Student: The target is peptidyl-prolyl cis-trans isomerase: MAKKGYIQMENGEKIEFDLFPAEAPNTVANFEKLANEGFYNGVTFHRVIPGFVSQGGDPTGTGAGGPGYSIDCETEGNPHKHEEGSLSMAHAGKNTGGSQFFIVHEPQPHLNGVHTVFGKVTSNVAAAKAMKNGDKMEKVEVFEA

The starting minibinder is: DEEYMSPEVRKLLKLIMRIPELPDSVKREAKRLVKRMKKQGASDEEIFKELSKLFIKNFWPNS

The predicted pose of the binder on its target:
């Protein structure tokens, strides 16, 4: 089933994406559940490194928070690479991802096979690359196309 | 400078050097690792893999 969605930023920018449920089924299901339950509403991109990634999705804004549980990495058999606009799961080691994710600014091949690529930005990647620490998501919605 | 470095290794090393959260000791280790492996005759791919491991180990645990 095709999954699409968007991140609506409080600053007015809207970033649209496709998700990869066939290659990362549990990661996509978790992201969809959190998004549509409003988990990301008001949550920041707390760690933005220009030319690398915009990382967010921690409700505490500190980098230590998550949803209270972990999901396994889905990197085996996943052909998607870290390219401009890739959505990928942050973690503190294999199988420790929860709610934090990042948007890739430019190709980052050193992350391939280490972090689960679960989607890709289809519109307005420039807004994702222009983020600053503390920029807030107003709403994230995932739907079937 | 004169030292040849593959584009991939150069880009990753530059990323490591510009991240404020990474300790100076990690940045020094990254430079030494690349220099040491080149002297030992390691391929660019092997150097990139080892530098990648160093980066991942030190950047992501604080996410």
């Amino acid at each position: 089933m095709a999954k699409k969605g968007y991140i609506q930023m409080e600053n007015g920018e809207k970033i649209e994406f496709d998700l990869f449920p066939a290659e990362a089924p549990n990661t996509v299901a978790n992201f969809e559940k959190l998004a549509n339950e409003g988990f990301y509403n008001g949550v920041t991109f707390h760690r933005v490194i220009p030319g690398f990634v915009s990382q967010g999705g921690d409700p505490t804004g500190t980098g230590a928070g998550g949803p209270g549980y972990s999901i396994d990495c889905e990197t085996e058999g996943n052909p998607h690479k870290h390219e401009e606009g890739s959505l990928s799961m942050a973690h503190a080691g294999k199988n420790t991802g929860g709610s934090q994710f990042f948007i890739v600014h430019e190709p980052q091949p050193h992350l391939n096979g280490v972090h689960t690529v679960f989607g890709k930005v289809t519109s307005n990647v420039a807004a994702a690359k222009a983020m600053k620490n503390g920029d807030k998501m107003e709403k994230v919605e995932v739907f079937e196309a | 400078d004169e030292e040849y470095m593959s584009p991939e290794v150069r880009k990753l090393l530059k990323l490591i050097m510009r991240i404020p959260e990474l300790p100076d000791s990690v940045k020094r280790e990254a430079k030494r690792l690349v220099k040491r492996m080149k002297k030992q005759g390691a391929s660019d791919e092997e150097i990139f893999k080892e530098l990648s491991k160093l980066f991942i180990k030190n950047f992501w645990p604080n996410s």

Tutor: All structures and outcomes here are predicted, not measured, so real binding may differ.

Student: The first candidate changes tryptophan 60 to phenylalanine. In the binder's third helix, Trp60 touches target Phe52, Ala90, Phe102, Leu111 and His115, hydrogen-bonding to the last. Is stronger binding predicted?

Tutor: No, it appears comparable, so the starting design remains the baseline. Phe60 meets target Gln55, Phe102 and His115 without the hydrogen bond, which suggests the smaller ring suffices.

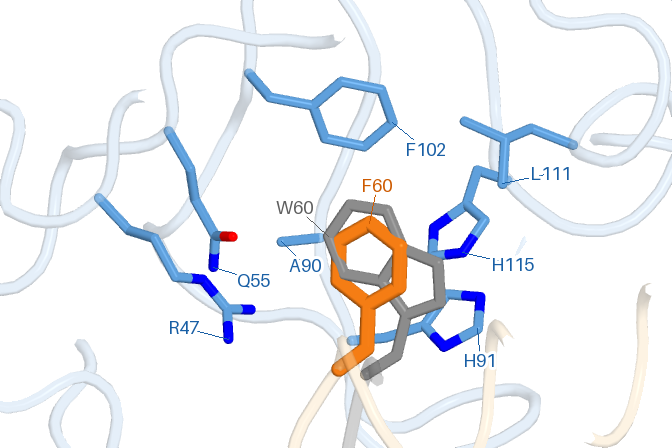
Tryptophan 60 (old, gray) to phenylalanine (new, orange), with target residues including Phe102 and His115 in blue. Dashes in these pictures mark polar contacts in a single prediction; the text counts only contacts that most of the models share.

Student: Leucine 12 to arginine and leucine 15 to isoleucine alter first-helix residues resting on target His110 and Phe52, respectively. If built, would this beat the baseline?

Tutor: Probably not; it is predicted to fall far short, with no reliable placement on the target. Added charge or altered branching may spoil the packing.

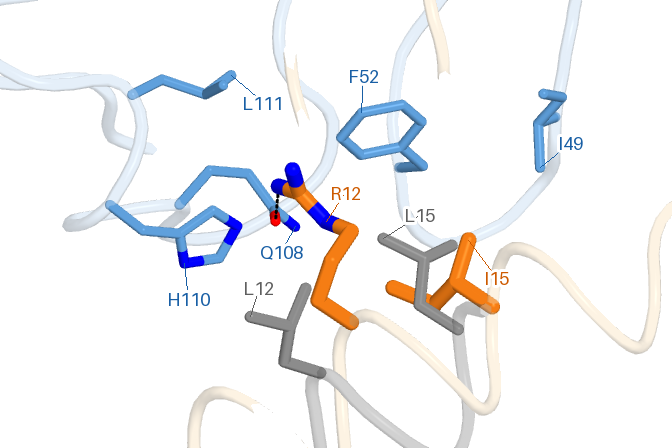
Leucine 12 to arginine and leucine 15 to isoleucine, near target Phe52 and His110.

Student: Binder Phe55 lies against target Phe52 and His110. Does phenylalanine 55 to leucine make a weaker or stronger partner?

Tutor: Much weaker, the prediction suggests, and no convincing complex forms. Leucine is also hydrophobic, so the ring's size and flat face probably matter.

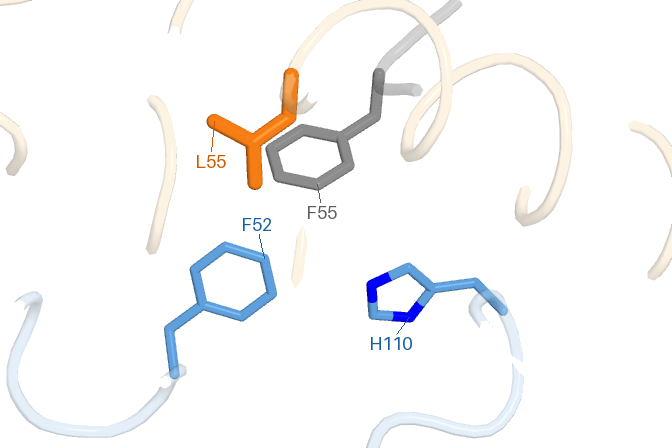
Phenylalanine 55 to leucine, beside target Phe52 and His110.

Student: Binder Ile56 touches target Val114, beside Trp60's pocket. Can I order isoleucine 56 to glutamate with tryptophan 60 to phenylalanine without losing binding?

Tutor: Yes, predicted binding improves, and this becomes the baseline. Glu56 contacts target Val114 and His115 and hydrogen-bonds to the histidine, while Phe60 meets target Phe102 and His115. Since Phe60 alone is neutral, glutamate's new bond plausibly supplies the gain.

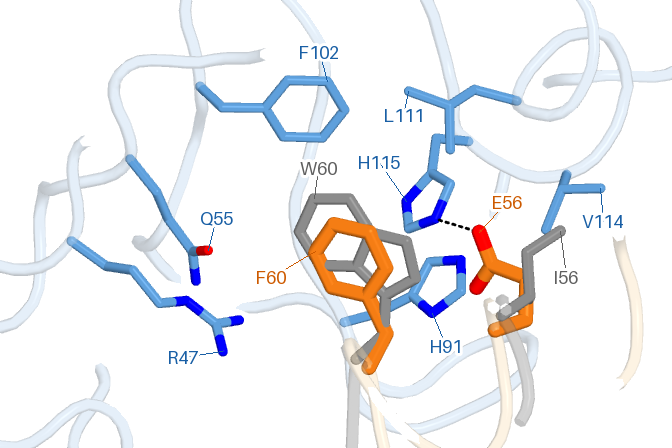
Isoleucine 56 to glutamate and tryptophan 60 to phenylalanine, near target Phe102, Val114 and His115.

Student: Binder Glu21 grazes target Ile49. Binder Phe59 covers target Arg47, Ile49 and Phe52, its backbone hydrogen-bonding to that arginine. Is glutamate 21 to threonine with phenylalanine 59 to leucine predicted to bind more strongly?

Tutor: No, far more weakly, with no dependable bound structure. Losing the ring is a likely cause, though threonine may contribute.

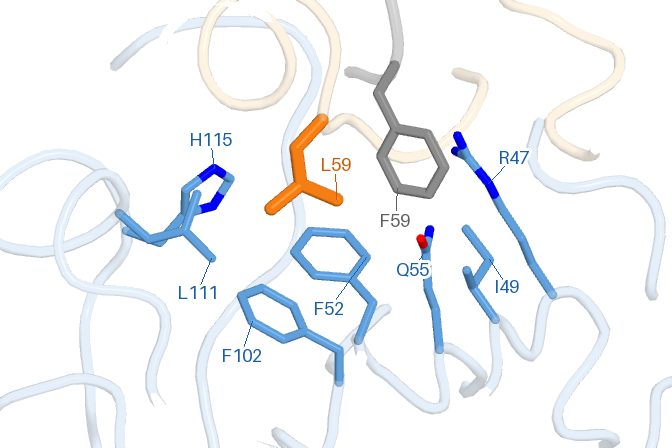
Phenylalanine 59 to leucine, near target Arg47, Ile49 and Phe52.

Student: Tyrosine 4 to asparagine and lysine 14 to arginine affect a loop and the first helix, at sites without steady target contact. Would this candidate beat the baseline?

Tutor: Most likely, yes; predicted binding improves, and both carry forward. Neither new residue steadily touches the target, so contacts don't explain the gain.

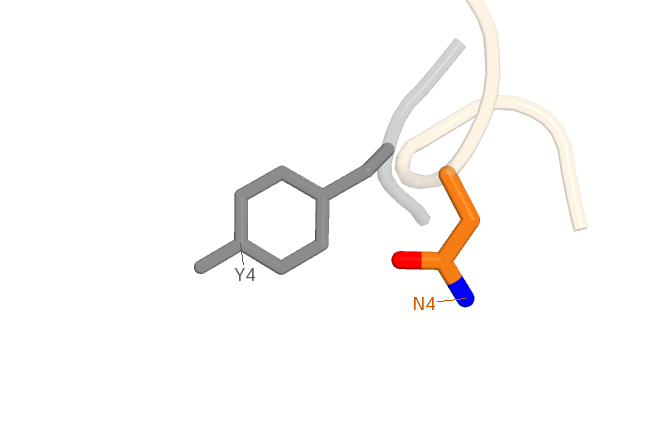
Tyrosine 4 to asparagine, with no target residue nearby.

Student: Binder Glu56 and Phe60 both meet target His115. Does reverting glutamate 56 to isoleucine and phenylalanine 60 to tryptophan give a weaker or stronger partner?

Tutor: Weaker, by prediction. Ile56 keeps only target Val114. Trp60 hydrogen-bonds to target His115 and binder Ser52 settles against target His110, but these apparently cannot replace glutamate's contribution.

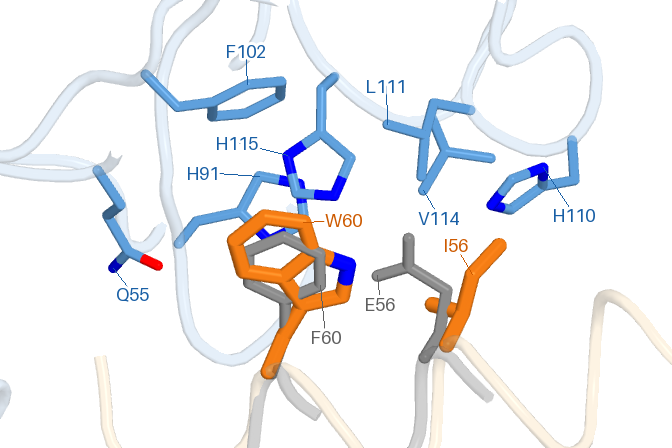
Glutamate 56 to isoleucine and phenylalanine 60 to tryptophan, near target Val114 and His115.

Student: Binder Ser52 brushes target His110, and Phe60 nestles among target Phe102, Leu111 and His115. Can I safely order serine 52 to histidine with phenylalanine 60 to histidine?

Tutor: No, predicted binding drops sharply, and the binder's placement is uncertain. A polar ring may suit the largely hydrophobic pocket poorly, or position 52 may become crowded.

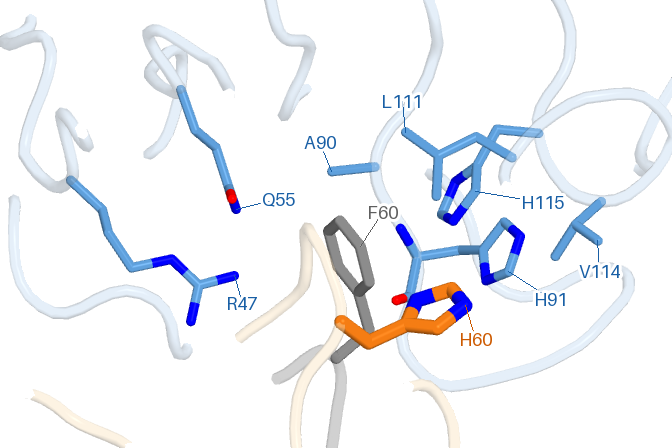
Phenylalanine 60 to histidine, near target Ala90, Leu111 and His115.

Student: Binder Leu12 and Phe48 both touch target His110, and Phe48 also meets target Pro109. Is leucine 12 to aspartate with phenylalanine 48 to tyrosine predicted to strengthen binding?

Tutor: No, it appears far weaker, without a trustworthy complex. Both add polar groups that may be costly to bury, though their effects can't be separated.

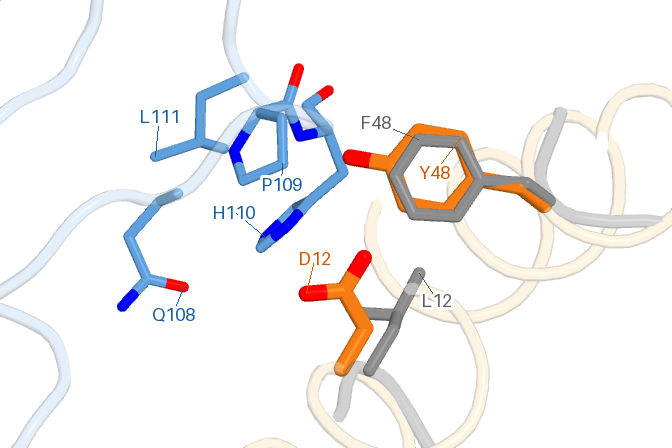
Leucine 12 to aspartate and phenylalanine 48 to tyrosine, overlaid on the earlier pose near target Pro109 and His110.

Student: Binder Leu15 leans on target Phe52, while binder Asn62 skims target Ala92. Would leucine 15 to lysine with asparagine 62 to glutamine outdo the baseline?

Tutor: Probably not; it is expected to fall far short, and no clear binding arrangement emerges. Placing a charge against the target's aromatic ring is the likelier problem.

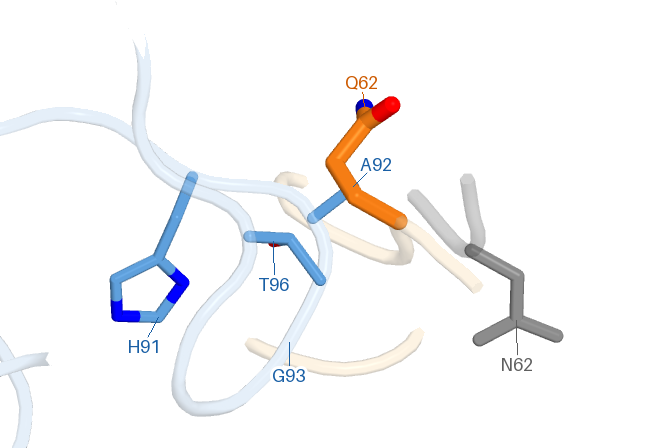
Asparagine 62 to glutamine, overlaid on the earlier pose near target His91 and Ala92.

Student: At those same contacts, is leucine 15 to glutamine with asparagine 62 to tyrosine weaker or stronger?

Tutor: Much weaker in the prediction, again without reliable placement. Even uncharged polarity may be unwelcome at 15, although the bulky tyrosine could also interfere.

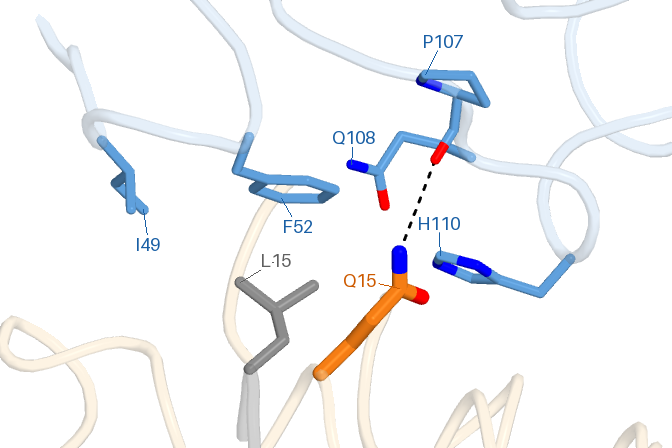
Leucine 15 to glutamine, near target Ile49 and Phe52.

Student: Leucine 15 to asparagine with phenylalanine 60 to leucine alters the contacts with target Phe52 and the Phe102 pocket. Can I order it without worry?

Tutor: No, binding is expected to drop steeply, and the complex is poorly defined. Asparagine is polar and leucine lacks a ring, so either site could lose hydrophobic packing.

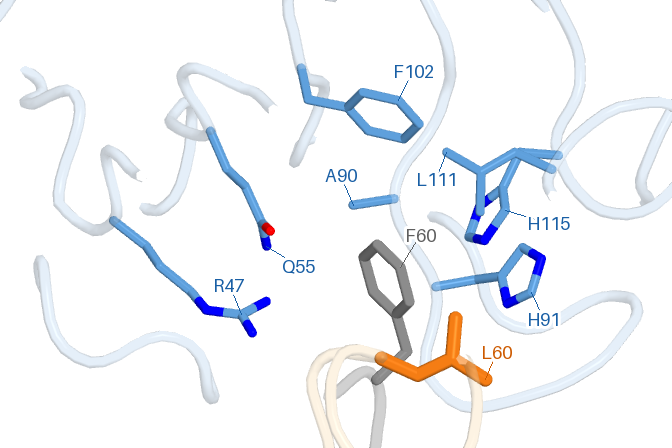
Phenylalanine 60 to leucine, near target Phe102, Leu111 and His115.

Student: Binder Pro61, late in the third helix, grazes target Ala92. Is proline 61 to glycine predicted to bind more strongly?

Tutor: Yes, it appears so, and it becomes the baseline. Gly61 still only grazes that alanine, but binder Glu21 gains a salt bridge with target Arg47, and Phe60 reaches target Phe52. Removing the rigid proline may let the binder settle better.

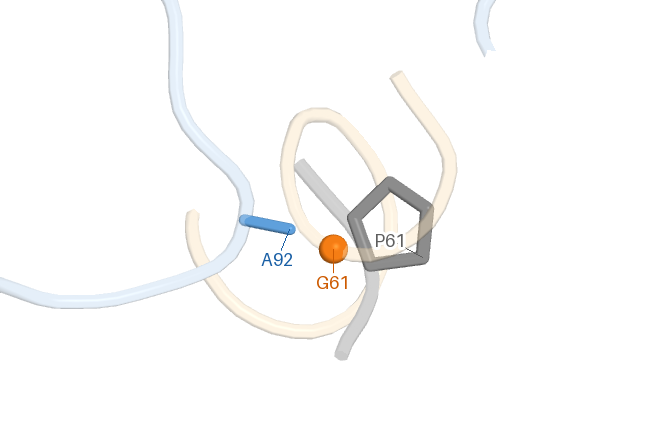
Proline 61 to glycine, beside target Ala92.

Student: Binder Lys38, in the second helix, has no lasting target contact. Would lysine 38 to methionine beat the baseline?

Tutor: Probably not; they are predicted to be even, so lysine stays. Methionine makes no lasting contact either, which likely explains the tie.

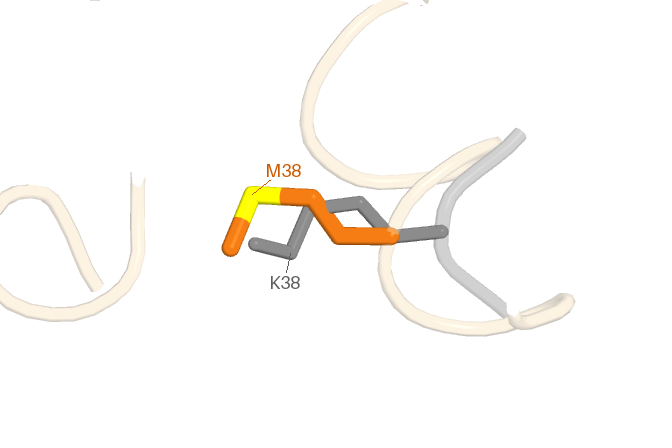
Lysine 38 to methionine, with no target residue nearby.

Student: Binder Phe59 covers target Arg47, Ile49 and Phe52, and Phe60 fills the neighboring pocket. Is phenylalanine 59 to histidine with phenylalanine 60 to glutamate a weaker or stronger partner?

Tutor: Far weaker, as modelled. His59 retains only target Arg47, with a hydrogen bond, and Glu60 merely brushes target His91 and Ala92. The binder shifts, its Ser63 meeting target Phe102 and its Glu56 losing target His115. Polar replacements seem unable to anchor this hydrophobic surface.

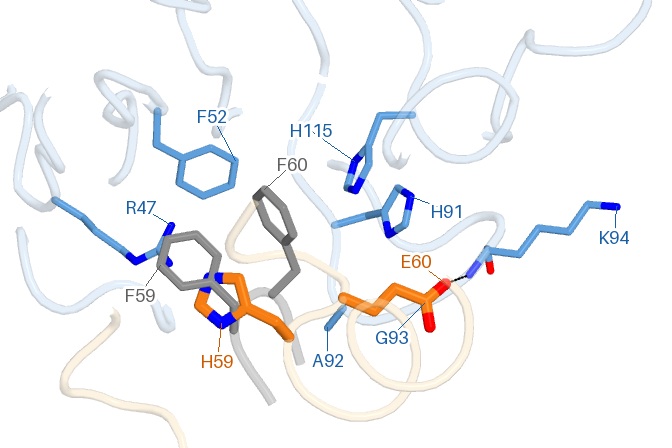
Phenylalanine 59 to histidine and phenylalanine 60 to glutamate, near target Arg47, His91 and Ala92.

Student: Binder loop residue Glu21 pairs with target Arg47. Can I order glutamate 21 to tyrosine without losing binding?

Tutor: Yes, predicted binding holds steady, though the baseline stays. Tyr21 lies against target Arg47 and Ile49 and hydrogen-bonds to target Asn133. That may offset losing both the salt bridge and Phe60's contact with target Phe52.

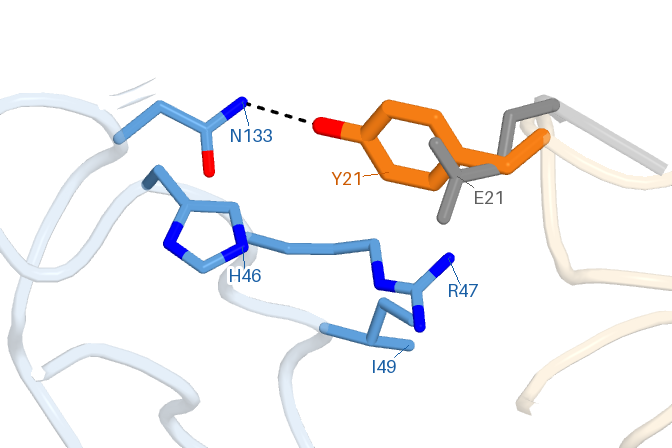
Glutamate 21 to tyrosine, near target Arg47, Ile49 and Asn133.

Student: Binder Phe60 touches target Phe52, Ala90, Phe102 and His115. Is phenylalanine 60 to methionine predicted to bind more strongly?

Tutor: No, it appears weaker. Met60 trades target Ala90 for Leu111. Binder Ser63 gains hydrogen bonds to target His46 and His91, but binder Glu21 loses its salt bridge. A flexible chain may fill the pocket less well than a ring.

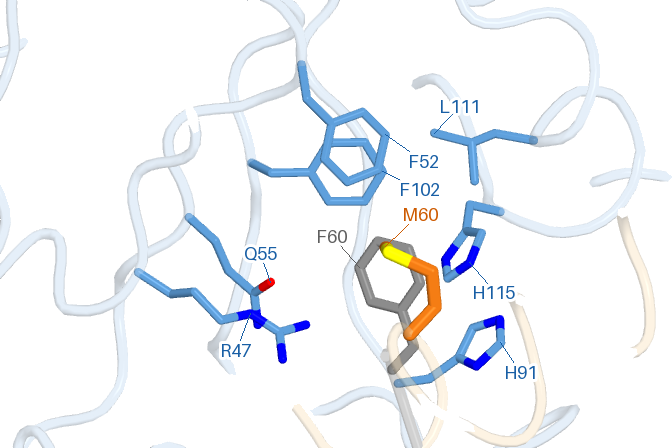
Phenylalanine 60 to methionine, near target Phe52, Phe102 and His115.

Student: Binder Phe59 spans target Arg47, Ile49 and Phe52, while terminal Ser63 has no steady partner. Would phenylalanine 59 to glutamate with serine 63 to tryptophan beat the baseline?

Tutor: Probably not; predicted binding falls far short. Glu59 forms a salt bridge with target Arg47, and Trp63 meets target Ala90 and His91. However, binder Glu21 and Glu56 lose packing against target Arg47 and His115, respectively. The new contacts apparently cannot replace the ring's broad coverage.

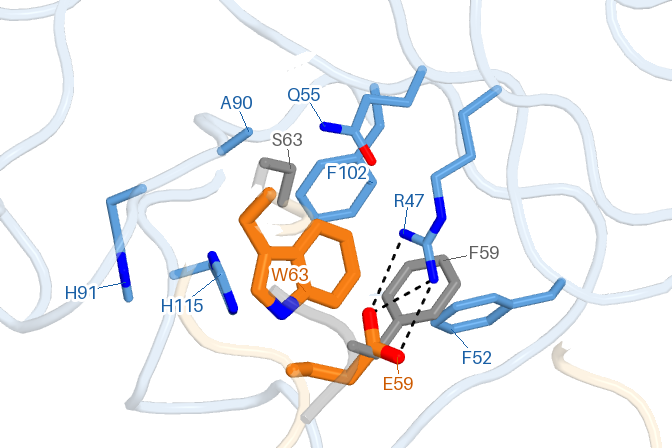
Phenylalanine 59 to glutamate and serine 63 to tryptophan, near target Arg47, Ala90 and His91.

Student: Which design comes out best?

Tutor: The one combining tyrosine 4 to asparagine, lysine 14 to arginine, isoleucine 56 to glutamate, tryptophan 60 to phenylalanine and proline 61 to glycine. It is predicted to bind far better than the start, with a confidently modelled interface: DEENMSPEVRKLLRLIMRIPELPDSVKREAKRLVKRMKKQGASDEEIFKELSKLFEKNFFGNS

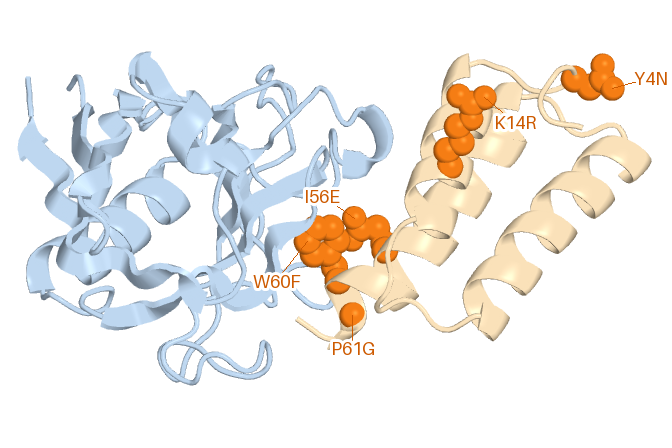
The final complex, with the target pale blue, the binder pale orange and substituted side chains as orange spheres.

Student: So what does this target want from a binder?

Tutor: The predictions favor aromatic rings along the binder's third helix: Phe55 against target Phe52 and His110, Phe59 across target Arg47, Ile49 and Phe52, and Phe60 in the pocket by target Phe102 and His115, where tryptophan also fits. They favor keeping binder Leu12, Leu15 and Phe48 too, though that evidence comes from paired substitutions.

Around this hydrophobic center, they favor glutamate at 56 to hydrogen-bond with target His115, glutamate or tyrosine at 21 beside target Arg47, and glycine over proline at 61. Binder Asn4 and Arg14 help as a pair, for unclear reasons. The predictions argue against removing the rings at 55, 59 or 60, or putting polar or charged side chains into the hydrophobic contacts, even when that offers a new salt bridge.